# Substitutions in a minibinder for an ArsR family regulator

The target was an ArsR family transcriptional regulator from Halobacteria.

Target sequence: MSDAGRFDQVLEGLADPYRRQLLLALIEHNPQDDDDPDPLNIHPEGDDAHSKLNIYMGHLPKLDKMGIIEWDEDEDEIIKGPDWEEFEPLLRLIAEHKDELPKEWFEETDTD

Starting binder: QRWKLKPSEALIDAALEKLEELDPDSEEGRKVVKEVKKLRKKSRDPATKRKIFKIILKYLRKLEAKQ

Co-folded model of the target and the binder:
Amino acid sequence: MSDAGRFDQVLEGLADPYRRQLLLALIEHNPQDDDDPDPLNIHPEGDDAHSKLNIYMGHLPKLDKMGIIEWDEDEDEIIKGPDWEEFEPLLRLIAEHKDELPKEWFEETDTD
Amino acid sequence: QRWKLKPSEALIDAALEKLEELDPDSEEGRKVVKEVKKLRKKSRDPATKRKIFKIILKYLRKLEAKQ
Repeated sequence: MSDAGRFDQVLEGLADPYRRQLLLALIEHNPQDDDDPDPLNIHPEGDDAHSKLNIYMGHLPKLDKMGIIEWDEDEDEIIKGPDWEEFEPLLRLIAEHKDELPKEWFEETDTD
Repeated sequence: QRWKLKPSEALIDAALEKLEELDPDSEEGRKVVKEVKKLRKKSRDPATKRKIFKIILKYLRKLEAKQ
């Protein structure tokens, strides 16, 4: 499998604002802020349970299939997946320069 | 690093609505709804909410895999 197809898979994993926020949170985990919010709380929509359901029906299965996370359904836990290291360099670069990037890339993509 | 699920009552309701949308008339679906309602009457603690959500989610993902 070519390295070019692999990079496209990395970009596909990042082609959604929720997935970008989730993966950056996995990079930026800060123990002193502790009890980091669960995946449901990354998206600012405590009132929209259907969007939260889509996290479990769409986003988490996709990221798990890509190998970037591992979703342990029996323990209700998400950890870094077997292919995390292929995504990590780009994620870390983005996280280190996030303040230099358009804010809307990571938060409010679908205002309408 | 591990993130734990904390499903709300609203998330459970949304999952039940999705189940009825995808599988409105099956005997298997009705059994899932009946079990969920029984568990909700028994307890509202977080562990029971996680169990309820896992039951519904597992069934929903099974339904989507058939499509």

Every structure and binding effect here was inferred by computation, and none was observed experimentally.

## The binder's helices and the target's L53 and M57

Step 1 was A15I/L60I. In the starting design, our reference, both binder residues lay against the target's L53, and L60 also reached M57. On this prediction, the pair would make binding weaker. I15 kept its contact, but I60 met only M57, and the binder's L57 left the target's Y56. Isoleucine branches close to the backbone, which may have suited this surface poorly.

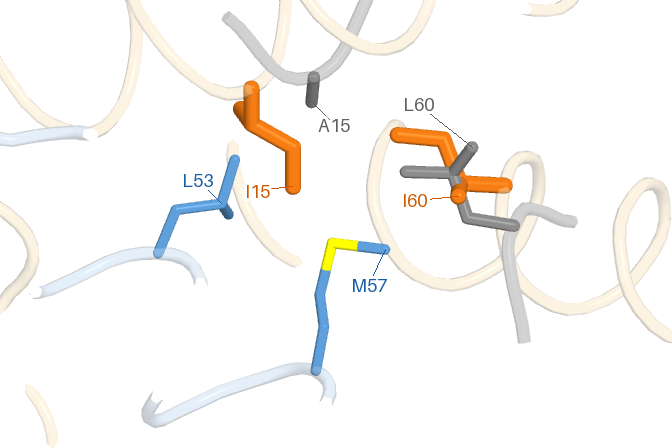
L60I and A15I beside the target's L53 and M57, with old side chains gray, new ones orange and target residues blue. Throughout, dashed lines are the polar contacts of just the one model drawn; the text goes by what most predictions agree on, which may be fewer bonds.

Step 2 was L11Y/E64N. The binder's L11 sat among the target's K52, L53 and Y56, while E64 rested on M57. Were the binder to take on both, the expected result would be a loss of binding. Y11 met the target's L40, A49 and K52 instead, and the shorter N64 only grazed M57. Perhaps the ring could not fit where leucine had.

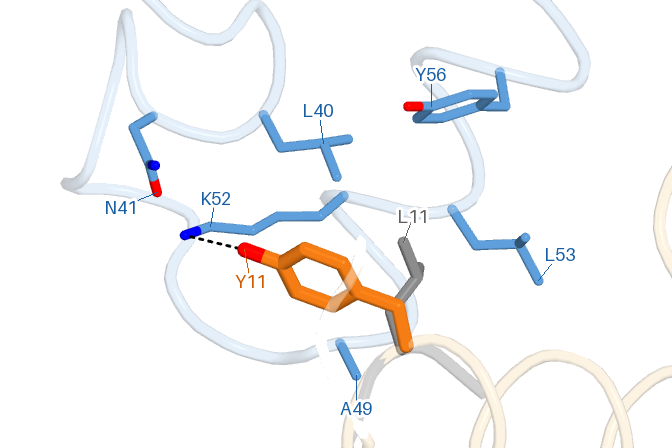
L11Y with the target's L40, A49, K52, L53 and Y56.

## The N-terminal loop and helix 3

Step 3 was L5M/E64Q. L5, in the binder's N-terminal loop, touched the target's Y56 and D76, bonding backbone to backbone with the latter; E64 lay on M57. Under these substitutions, predicted affinity went up, and the variant became the reference. M5 kept both neighbours, although the backbone bond disappeared, as did one from the binder's K6 to the target's D38. Q64 hydrogen-bonded to the target's M57 backbone. An amide can donate such a bond where a carboxylate cannot, which may explain the gain.

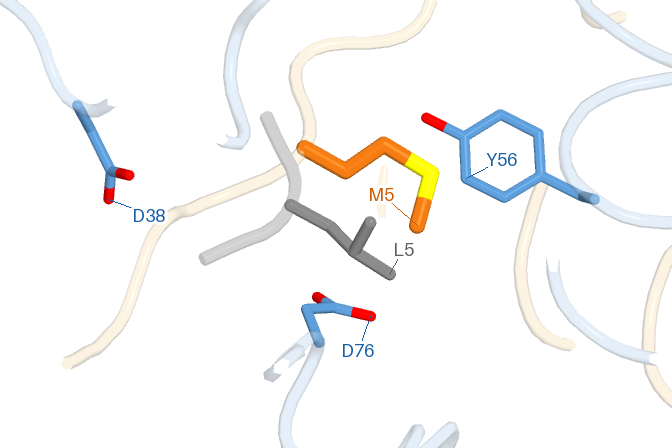
L5M with the target's D38, Y56 and D76.

Step 4 was Q1E/L60K. The binder's Q1 brushed the target's P31 and I79, and L60 lay on M57. The modelled grip loosened sharply, and no reliable pose emerged. Plausibly lysine's charge suited the methionine badly, though glutamate also added negative charge against an acidic target.

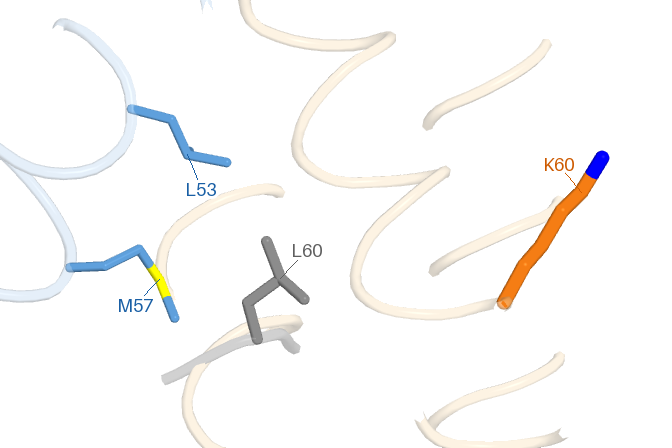
L60K laid onto the earlier pose, beside the target's L53 and M57.

Step 5 was L57I/L60S, both in helix 3. The binder's L57 touched the target's Y56 and W71, and L60 touched M57. Compared with the reference, the pair was predicted to reduce affinity greatly. The binder could not be placed with confidence. Reshaping one leucine and swapping the other for a small polar residue probably took away much of the hydrophobic fit.

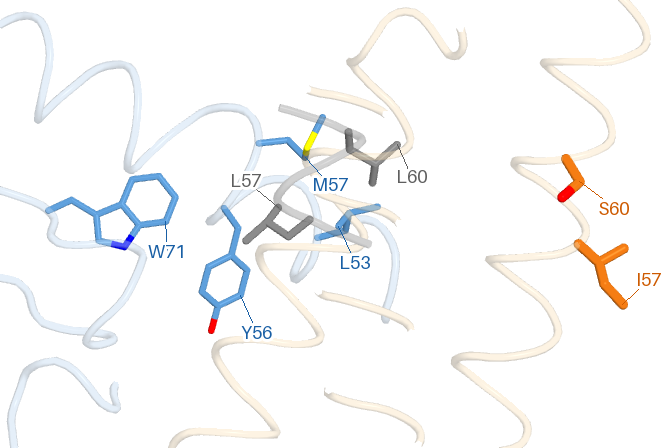
L57I and L60S laid onto the earlier pose, with the target's L53, Y56, M57 and W71.

## The two helices and the loop beside D76

Step 6 was L11M/A14D, in helix 1. The binder's L11 touched the target's K52 and L53, and A14 sat against A49 and H50. The computed binding call was a large loss. M11 traded the target's L53 for L40, while D14 kept alanine's neighbours. Pressing a carboxylate into a spot that had held a methyl group was likely costly.

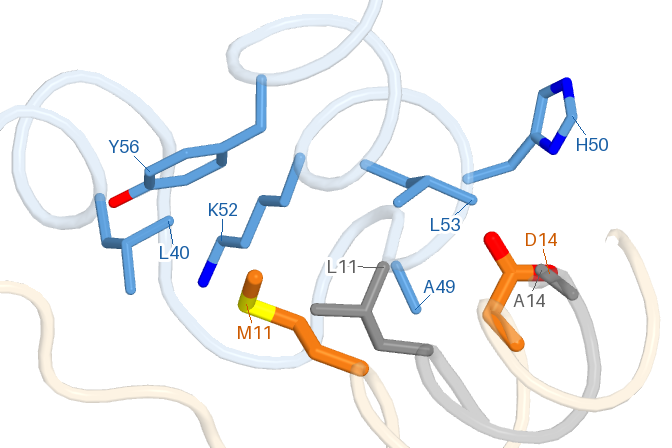
L11M and A14D with the target's L40, A49, H50, K52 and L53.

Step 7 was R61F/Q64Y. The binder's R61 touched the target's P61 and formed a salt bridge with E73, while Q64 bonded to the M57 backbone. On this prediction, the two rings would make binding weaker. F61 spread over the target's M57, P61 and W71, and Y64 lay on M57. Both polar links vanished, along with a bridge from the binder's R50 to the target's D76, and the extra packing apparently could not compensate.

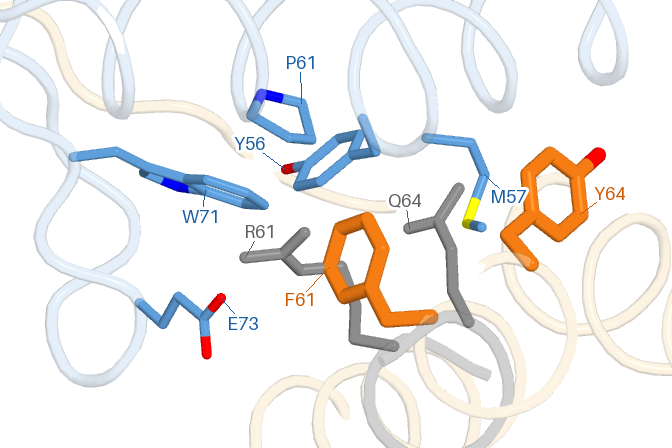
R61F and Q64Y with the target's M57, P61, W71 and E73.

Step 8 was W3F/M5L. The binder's W3 lay along the target's D76, E77 and I78, and M5 touched Y56 and D76. Were the binder to adopt these, the predicted result would be essentially no change, so the reference stayed. Both new residues kept those neighbours and made backbone hydrogen bonds to the target's D76, and F3 added P39. Similar side chains seemed interchangeable in this setting.

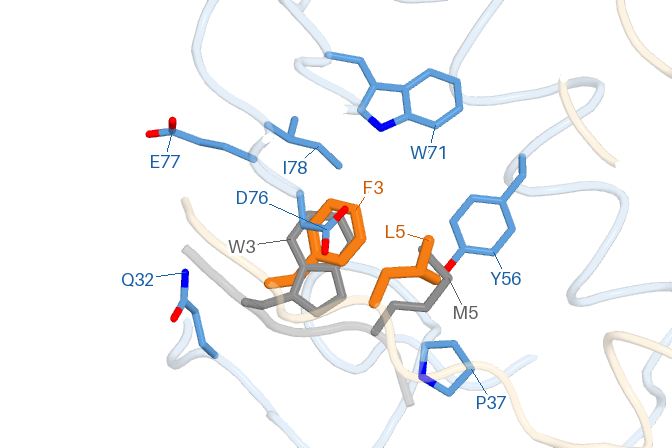
W3F and M5L with the target's Y56, D76, E77 and I78.

Step 9 was A14N/L57A. The binder's A14 met the target's A49 and H50, and L57 met Y56 and W71. Under this pair, computed affinity went down steeply, with no trustworthy pose. Asparagine may have crowded helix 1's contact, while alanine probably left a gap beside the target's aromatic rings.

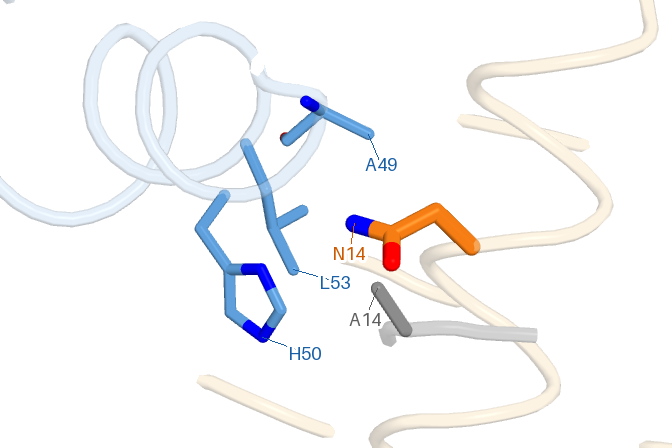
A14N with the target's A49, H50 and L53.

Step 10 was K18L/K54E. The binder's K18 touched the target's L53, while K54 bonded to the D74 backbone and paired with D76. The variant's predicted grip loosened. L18 still met the target's L53, but E54 put a negative charge near D74, and the binder's R50 lost its bridge to the target's D76. Repulsion from this acidic patch was the likely cause.

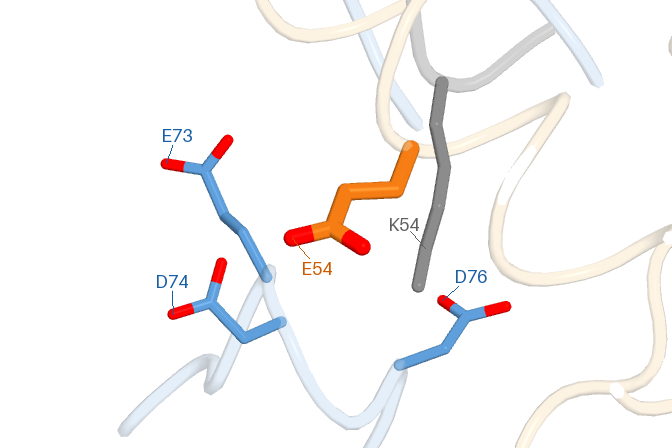
K54E with the target's E73, D74 and D76.

## The N-terminal loop and helix 1

Step 11 was Q1S/M5N. The binder's Q1 only skimmed the target's P31 and I79, and M5 rested on Y56 and D76. Compared with the reference, the pair was predicted to enhance affinity, and it was carried forward. S1 lightly touched the target's D34, and N5 hydrogen-bonded to Y56. That bond may have helped, though neither substitution was tested alone.

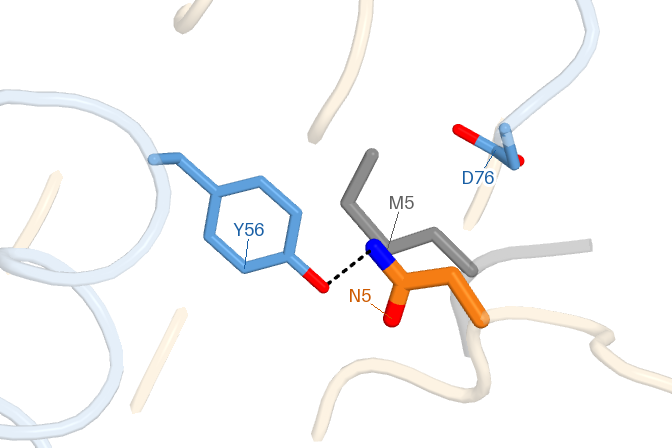
M5N with the target's Y56 and D76.

Step 12 was W3R/L11W. The binder's W3 now touched the target's H29, P39 and I78, and L11 touched K52 and L53. The predicted binding call was a loss. R3 made only glancing contact with the target's D38 and N41, and W11 kept K52 alone. The binder's N5 also lost its bond to the target's Y56, and K54 its bridge to D76. A positive charge seemed a poor substitute for tryptophan's broad surface.

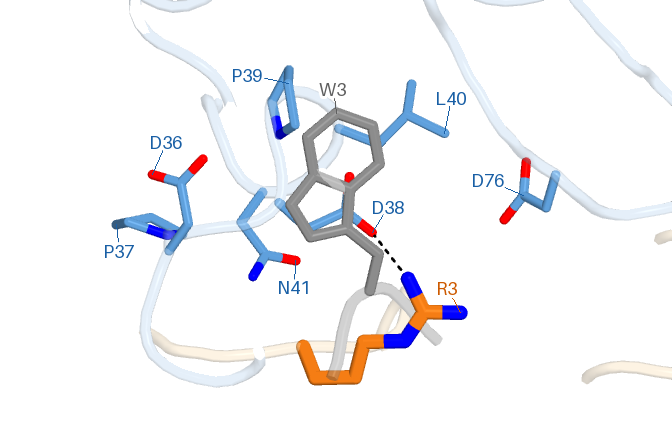
W3R with the target's D38, P39, L40 and N41.

Step 13 was N5L/A10P. The binder's N5 bonded to the target's Y56, and A10 scarcely reached A49. On this prediction, the pair would make binding stronger, and it became the reference. L5 made a backbone hydrogen bond to the target's D76, while P10 remained marginal. The binder's S1 settled against the target's H29 and L40 and paired backbones with I78. Proline near the start of helix 1 may have helped organise the loop.

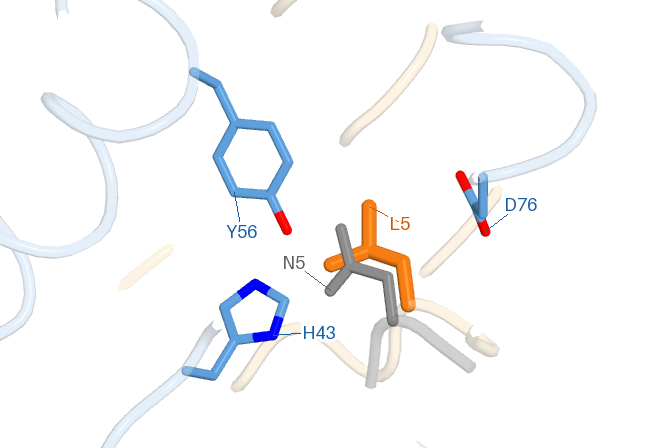
N5L with the target's H43, Y56 and D76.

## Helix 3 and the target's hydrophobic and acidic patches

Step 14 was F53N/L60I. The binder's F53 covered the target's L53 and Y56, and L60 touched M57. Were the binder to take on both, the expected result would be a severe loss of binding. No dependable pose was found. L60I had appeared in a milder loss in step 1, which cast suspicion on removing the phenyl ring, although the surrounding sequence differed.

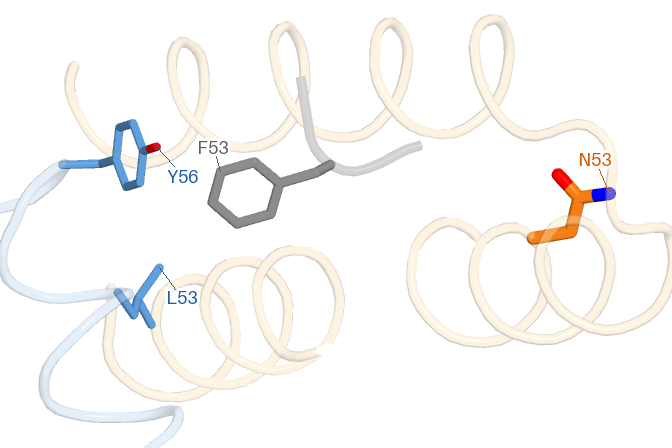
F53N laid onto the earlier pose, with the target's L53 and Y56.

Step 15 was A14Q/R61K. The binder's A14 touched the target's A49 and H50, and R61 touched P61 and bridged to E73. Under these substitutions, modelled affinity fell a long way. The pose shifted: Q14 kept only the target's A49, K61 held E73 but exchanged P61 for W71, and the binder's S1 lost its anchorage. Since the salt bridge survived, crowding at position 14 seemed the likelier explanation.

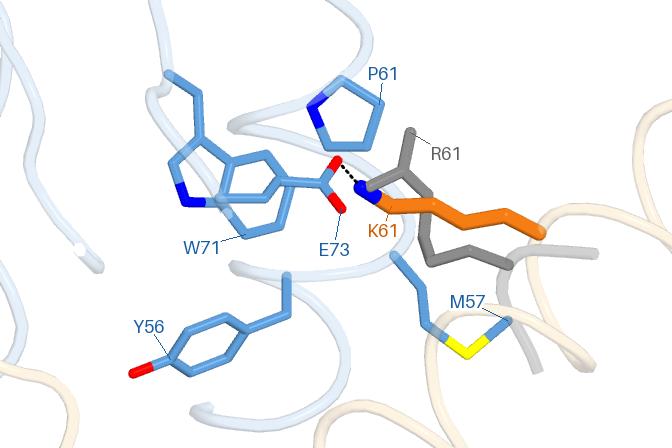
R61K with the target's P61, W71 and E73.

Step 16 was W3F/K54R. The binder's W3 now touched the target's I42, H43 and D76 through I78, pairing backbones with D76. The binder's K54 bonded to the target's E73 and D74 backbones and bridged to D76. The predicted grip loosened drastically. R54 preserved lysine's links, but F3 moved toward the target's L26 and P37 through P39, and the loop lost its backbone bonds to D76 and I78. Phenylalanine, tolerated in step 8, may have fitted the rearranged loop less well, though arginine could not be cleared.

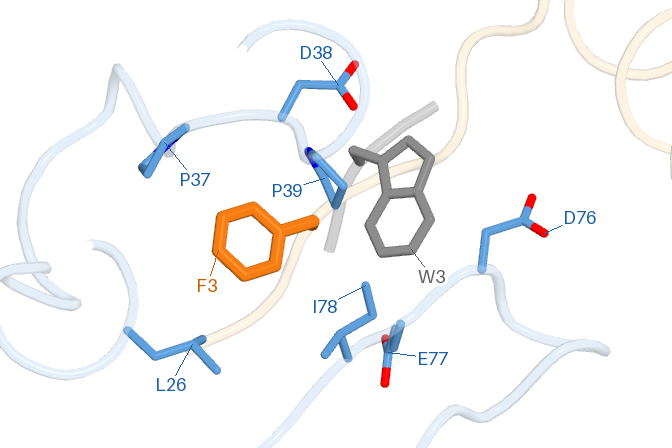
W3F with the target's L26, P37, D38, P39, D76 and I78.

Step 17 was R2Q/L60R. The binder's R2 lay against the target's E77, and L60 against M57. Compared with the reference, the pair was predicted to reduce affinity heavily, and the pose was left uncertain. As in step 4, a charge facing the methionine was a plausible cause, but losing arginine beside a glutamate could also have mattered.

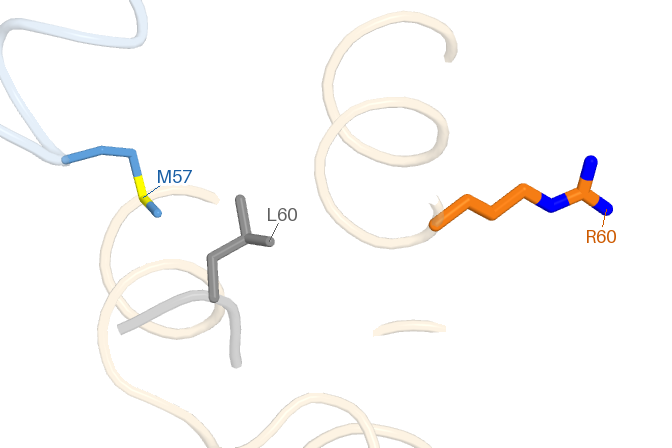
L60R laid onto the earlier pose, beside the target's M57.

Step 18 was R50K/L57K. The binder's R50 bridged to the target's D76, and L57 touched Y56. The computed binding call was a large loss. K50 made only faint contacts, whereas K57 reached the target's Y56, W71 and E73 and bridged to D76. The loop again lost backbone bonds to the target's D76 and I78. The new contacts probably could not repay those losses and the cost of placing a charge among aromatic rings.

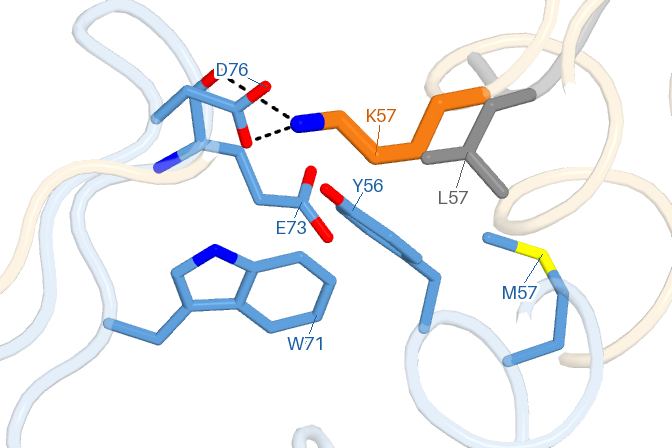
L57K with the target's Y56, W71, E73 and D76.

## The whole interface

The best design was the one from step 13, carrying Q1S/A10P/E64Q, with position 5 back at leucine. It had a confidently modelled interface and was predicted to bind far better than the starting design.

Final binder: SRWKLKPSEPLIDAALEKLEELDPDSEEGRKVVKEVKKLRKKSRDPATKRKIFKIILKYLRKLQAKQ

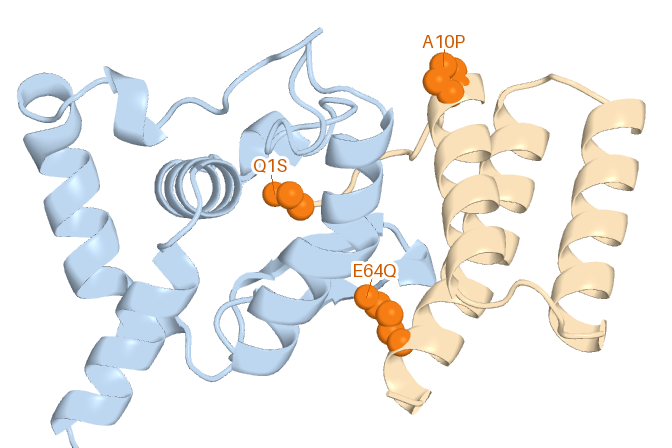
The final complex, with the target pale blue, the binder pale orange and side chains that differ from the start as orange spheres.

Because substitutions came in pairs, the lessons for single positions remained inferences. The predictions favored a hydrophobic centre, with the binder's L11, F53, L57 and L60 covering the target's L53, Y56 and M57, and a small A14 against the target's A49 and H50. Around it, they favored the binder's positive R50, K54 and R61 facing the target's D76 and E73, and an amide at binder position 64 bonding to the target's M57 backbone. In the loop, they favored the binder's S1 and W3 pairing backbones with the target's I78 and D76, with P10 nearby, while position 5 was more permissive.

The changes to avoid, on these predictions, were larger polar residues at binder position 14, charged or reshaped side chains in the hydrophobic centre, acids facing the target's acidic patch, and anything that pulled the N-terminal loop off its backbone partners.